Q: The target is the bacterial plasmid maintenance system killer protein: MEVHFRSKSLRRCYEDSADGARAWGPVVGRKYILRVNVLYAVKQFSELYSIRALRLHELKGERKGQYAITVHDRWRLLLTRVTDDTVRVEEVTQHYGD

The starting binder is a nanobody: EVQLVESGGGVVQPGGSLRLSCAASGFTSRDYYMHWVRQAPGKGPEWVSSIFGYTGPTLYADSVKGRFTISRDNSKNTLYLQMNSLRPEDTALYYCARTTVIILDFEEIIGSIDYSSQGTLVTVSS

The two are predicted to dock like this:
């Protein structure tokens, strides 16, 4: 599906693994790239639910309307469902309010 | 018929370079991950590098980062591995391999290979 990035730094972390390694460490940085490639590979946002290891879920409270998938350990990739075939990468974090 | 045919192995001195090639046929490589994998004598397979089938970044194992470069020539449906600054510990059978695009962890790559080449021996010794 179509993938948008909230910031230029999130795009750079996808395009160059050195930037992600600097931001989150080498393991999370490389797995972030794998997660974004999954977003490109599926045709619709709803298909992410069938990849059970991602544990896709909608967030509550102040982040209501955003979604989270697992990256590594406690690290999550936060997403906005722009349309069923377009997603925005919002943030990589250990502290997403759950 | 899906086929992967590698070439370019040989004997080289430490600090030397080699370029491996992998010609693919029977599939459109843009829908797959393509990988280089190596297996040293008496060891299990070790993932080396990956390239995504469309415009995505290249990925490397820490042991080869900065020394090896994966690339693709879409007009020839051919994958390459440029190996520089070779060390004796790089001695192994090298093969190219294919997986689907749904990979969540690097540990999954070896177990997810559906087609691989036979392999080409790289020996790094003085």
């Amino acid at each position: 599906m179509e993938v948008h990035f909230r910031s230029k730094s999130l795009r750079r972390c996808y395009e160059d693994s050195a930037d992600g390694a600097r931001a989150w460490g080498p393991v999370v940085g490389r797995k972030y790239i794998l997660r974004v490639n999954v977003l490109y590979a599926v045709k619709q946002f709803s298909e992410l639910y069938s990849i059970r290891a991602l544990r896709l879920h909608e967030l509550k409270g102040e982040r209501k309307g955003q979604y989270a998938i697992t990256v590594h350990d406690r690290w999550r990739l936060l997403l906005t469902r722009v349309t069923d075939d377009t997603v925005r990468v919002e943030e990589v974090t250990q502290h997403y309010g759950d | 018929e899906v086929q992967l045919v590698e070439s370019g192995g040989g004997v080289v001195q430490p600090g030397g370079s080699l370029r491996l090639s992998c010609a693919a046929s029977g599939f459109t490589s843009r829908d797959y991950y393509m990988h280089w994998v190596r297996q040293a004598p008496g060891k299990g397979p070790e993932w080396v590098s990956s390239i995504f089938g469309y415009t995505g970044p290249t990925l490397y194992a820490d042991s080869v980062k900065g020394r090896f470069t994966i690339s693709r020539d879409n007009s020839k449906n051919t994958l390459y591995l440029q190996m520089n600054s070779l060390r004796p510990e790089d001695t192994a059978l090298y093969y190219c391999a294919r997986t689907t695009v749904i990979i969540l962890d690097f540990e999954e790559i070896i177990g997810s290979i559906d087609y691989s080449s036979q392999g080409t021996l790289v020996t790094v010794s003085s």

Where do the two meet?

A: At a mostly helical site, comprising target Y14 and E15, a stretch from R30 to A41, and A53 and L54, with I51 in a loop. Numbering is sequential along each chain and follows no antibody scheme. Every complex here is a computed model, and every outcome a prediction drawn from it rather than a measurement. Each round tests a binder substitution against the template, the best design so far.

Q: What does Y54V, in CDR2, do?

A: It is predicted to be neutral, so the template stays. Binder Y54 rests against target Y40, whereas the shorter valine finds no lasting partner. That aromatic contact appears to contribute little.

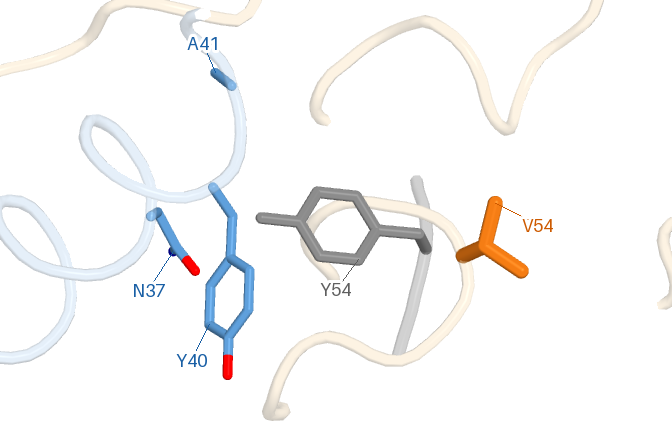
Y54V beside target N37, Y40 and A41, with the old side chain gray, the new one orange and target residues blue. In every panel, a dashed line is a polar contact in that particular model; a bond that most other predictions lack is treated as absent in the text.

Q: And I103V, in CDR3?

A: It is expected to hurt and is dropped. Isoleucine sits against target L34, which valine, one carbon smaller, only grazes. Binder Y33 gains a contact with that leucine, apparently too little compensation for the looser fit.

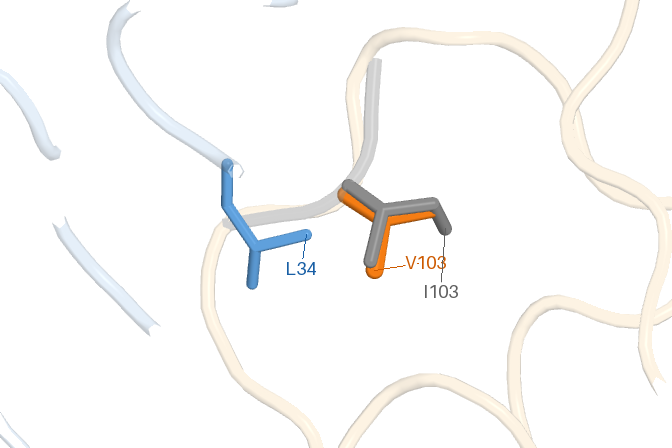
I103V beside target L34.

Q: How does Y54I fare?

A: It is predicted to be tolerated, leaving the template unchanged. Isoleucine also loses target Y40, while binder T55 gains a hydrogen bond to target Y14. Again the ring seems dispensable.

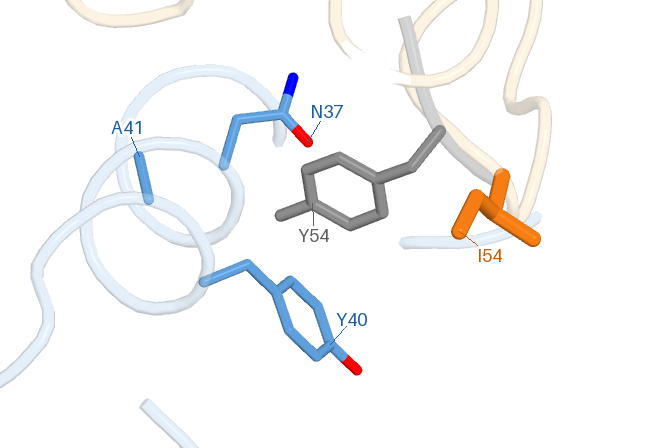
Y54I with target N37, Y40 and A41.

Q: What about Y33E, in CDR1?

A: Predicted affinity falls, so tyrosine stays. It both lies against target N37 and hydrogen-bonds to it, while glutamate holds no consistent contact. Binder V101, I102 and L104 also lose target A41, I51 and L54, respectively, suggesting that the tyrosine helps seat CDR3.

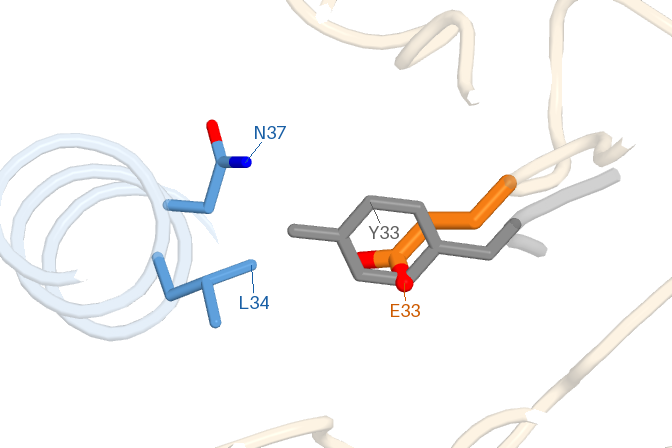
Y33E with target L34 and N37.

Q: What happens with D105P, in CDR3?

A: It is predicted to be severely damaging and is discarded. Aspartate nestles against target K31 and forms a salt bridge with it. The proline variant cannot be placed reliably on the target, so its contacts are unknown. Proline restricts the backbone and may distort the loop.

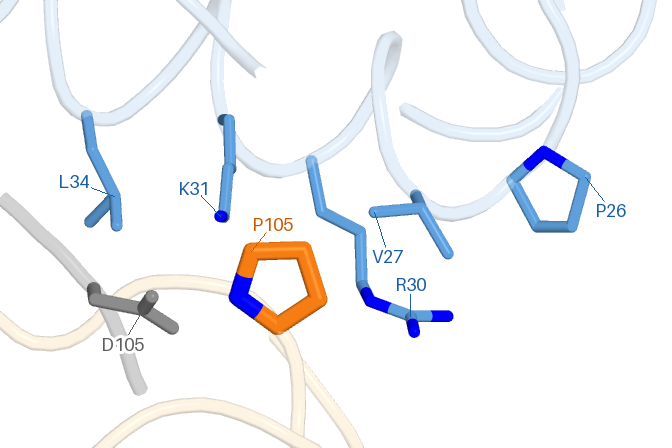
D105P laid onto the earlier design's pose, with target P26, V27, R30, K31 and L34.

Q: And F106I, next along the loop?

A: It is predicted to be beneficial and becomes the template. Phenylalanine presses against target R30 and L34, while isoleucine only brushes them. Lighter contact does not explain the gain, though the ring may have been an awkward fit.

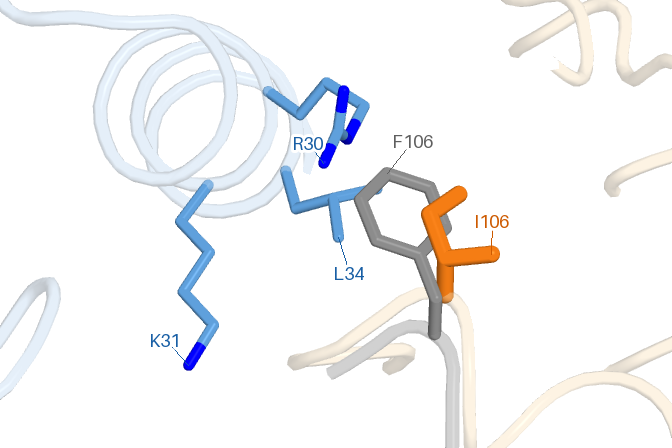
F106I beside target R30, K31 and L34.

Q: What does F52H do in CDR2?

A: It is predicted to be deleterious and is not kept. In this template, phenylalanine spans target I33, L34 and N37, but histidine retains only N37. The smaller, more polar ring probably suits the two hydrophobic side chains less well.

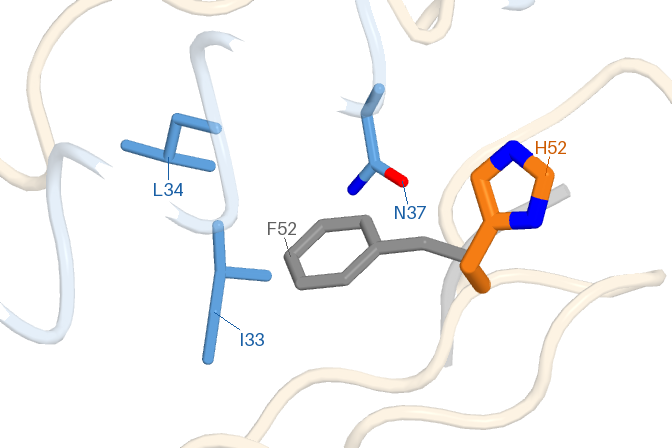
F52H with target I33, L34 and N37.

Q: How about T100S, early in CDR3?

A: Predicted affinity rises, and the substitution joins F106I in the template. Neither threonine nor serine maintains contact with the target, so the contacts offer no explanation. Removing a methyl group might let the loop settle more favorably.

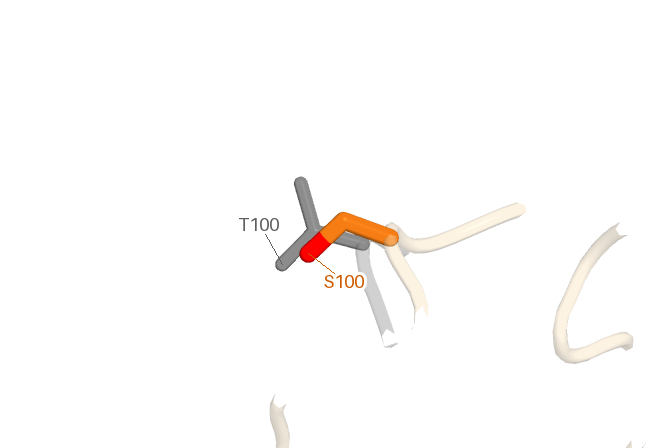
T100S, with no target residue close enough to draw.

Q: What does I103V do on this template?

A: It is again expected to hurt, so isoleucine remains. Here isoleucine only skims target L34 and V38, and valine skims L34 alone, while binder P57 gains target I33. Even with such light contact, the extra carbon seems to matter.

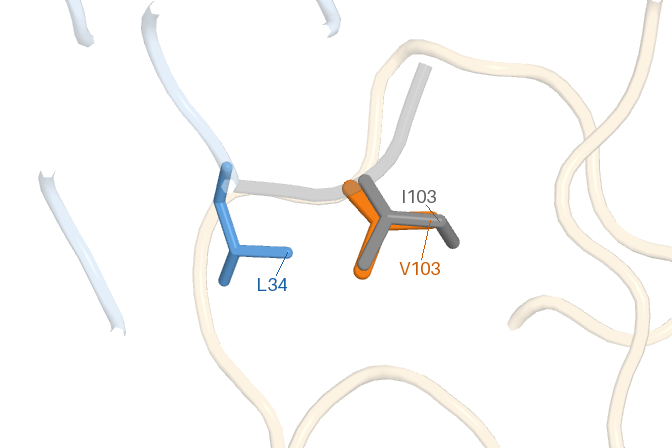
I103V next to target L34.

Q: And L59I, in the strand following CDR2?

A: Predicted affinity falls, and the template is unchanged. Leucine leans on target R30, while isoleucine reaches both R30 and I33. The added contact leaves the decline unexplained, although branching next to the backbone may fit poorly here.

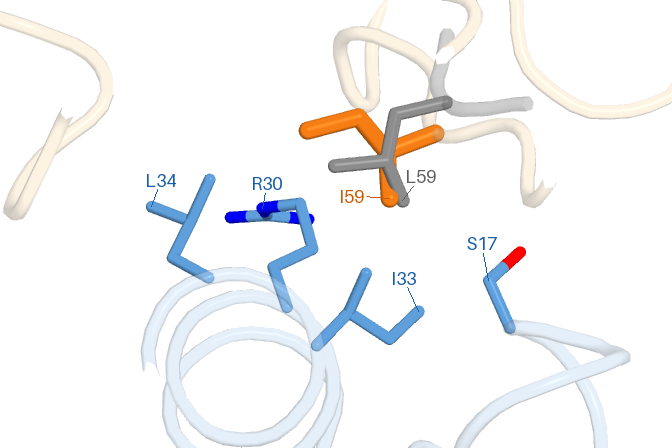
L59I with target S17, R30, I33 and L34.

Q: What about L59P?

A: It is predicted to be strongly deleterious and is rejected. Proline loses leucine's contact with target R30, although binder P57 picks up target I33. Lacking a backbone amide hydrogen, proline may also disturb the strand.

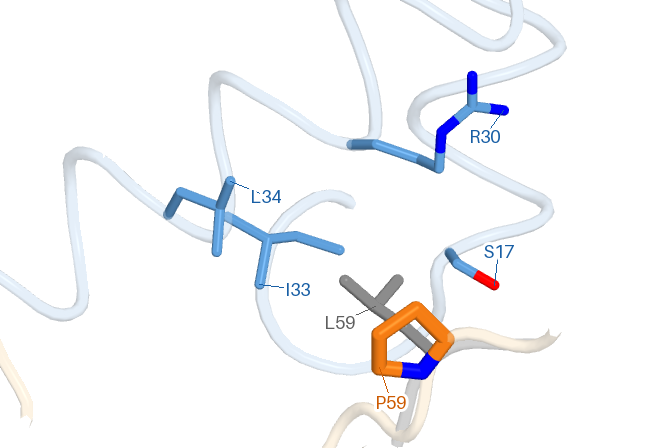
L59P with target S17, R30, I33 and L34.

Q: How does V101T, in CDR3, turn out?

A: It is predicted to be neutral and is not carried forward. Valine meets target A41, but the similarly shaped, more polar threonine has no stable partner. Binder P57 gains target I33, so either the lost contact is minor or the changes offset each other.

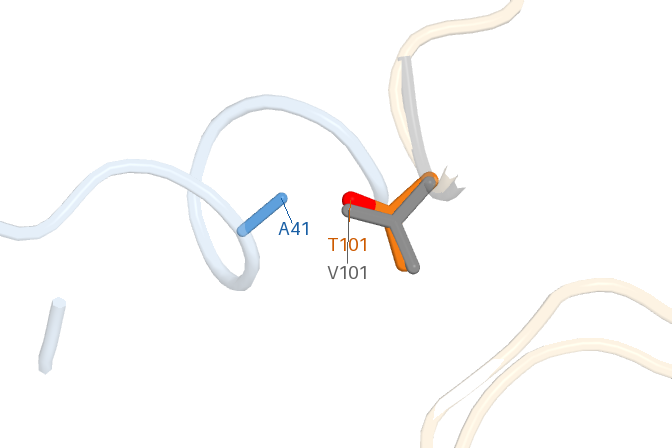
V101T beside target A41.

Q: And D105N?

A: It is predicted to be tolerated, and the template keeps aspartate. The salt bridge to target K31 becomes a hydrogen bond. An uncharged polar partner appears sufficient, which suggests that proline's problem here goes beyond losing the charge.

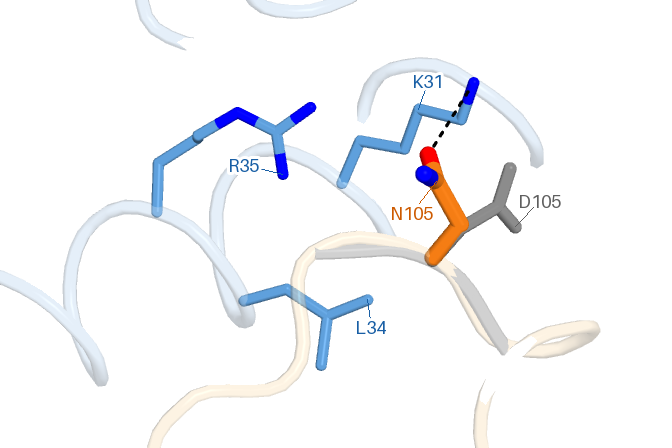
D105N with target K31, L34 and R35.

Q: What happens with L59G?

A: It is expected to hurt greatly, so leucine stays. Glycine has no side chain to meet target R30. Binder K65 also ceases to lie near that arginine, but any relief from their like charges seems outweighed by lost packing or a more flexible strand.

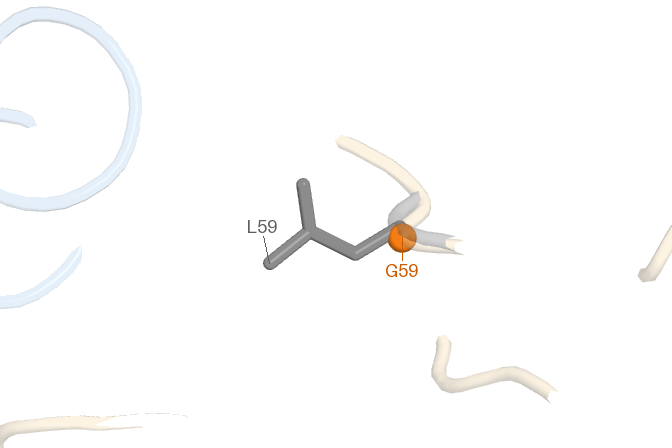
L59G, with the old binder laid onto the new pose and no target residue close enough to draw.

Q: What about P57V, in CDR2?

A: It is predicted to be advantageous and enters the template. Proline touches only target Y14, whereas valine also reaches E15 and I33. Binder Y33 gains a hydrogen bond to target N37, and binder F52 and Y54 gain target Y40, though F52 loses target L34. A less constrained backbone may let the loop settle more fully against the helices.

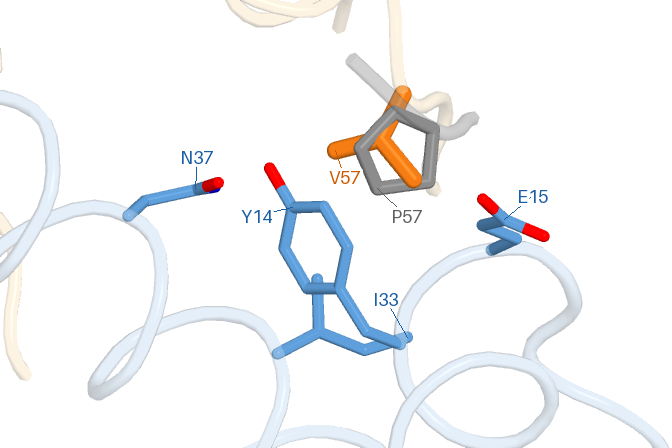
P57V with target Y14, E15, I33 and N37.

Q: And T55V, in the same loop?

A: Predicted affinity falls, so threonine stays. Both side chains lie against target Y14 and Y40, but valine lacks a hydroxyl, and the hydrogen bond to Y14 disappears. Binder V57 also loses target E15 and I33, so that bond plausibly positions the loop.

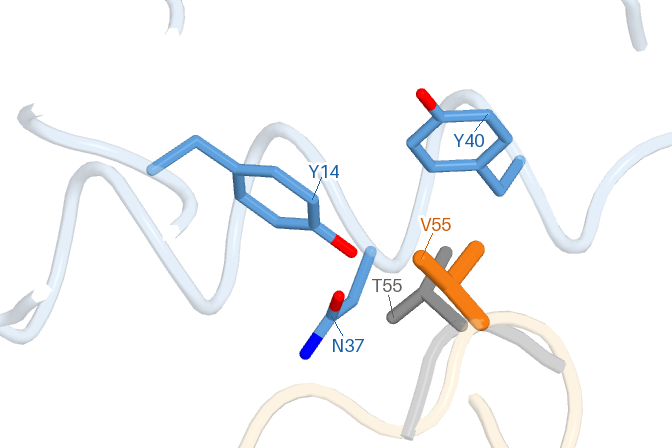
T55V with target Y14, N37 and Y40.

Q: Which design is best overall?

A: The one combining P57V, T100S and F106I, predicted to bind far better than the starting nanobody: EVQLVESGGGVVQPGGSLRLSCAASGFTSRDYYMHWVRQAPGKGPEWVSSIFGYTGVTLYADSVKGRFTISRDNSKNTLYLQMNSLRPEDTALYYCARTSVIILDIEEIIGSIDYSSQGTLVTVSS

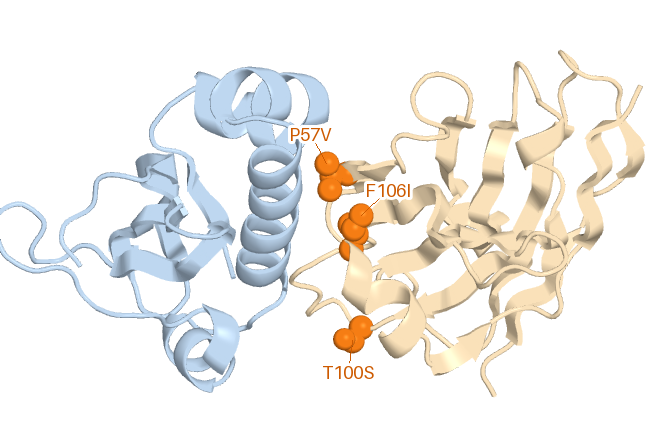
The final complex, with the target pale blue, the binder pale orange and the side chains of P57V, T100S and F106I as orange spheres.

Q: What does this target want from a binder?

A: The predictions favor hydrophobic coverage of its helices, with well-placed polar partners. Around target N37, they favor binder Y33 for its ring and hydrogen bond, and a nonpolar ring at binder 52. Near target Y14, they favor the hydroxyl of binder T55 and valine over proline at 57. Near target R30 and I33, binder L59 outperforms every replacement tried.

In CDR3, they favor serine at 100, isoleucine at 103 and 106, and aspartate or asparagine at 105 facing target K31. The modelled interface also pairs binder I102 with target V38 and I51, binder L104 with target R35 and L54, and binder D62 and the Y60 backbone with target R30, though no substitution tests these positions.

Binder positions 54 and 101 appear more forgiving. The predictions argue most strongly against proline at binder 59 or 105 and glycine at 59, and also against Y33E, F52H, T55V, L59I and I103V.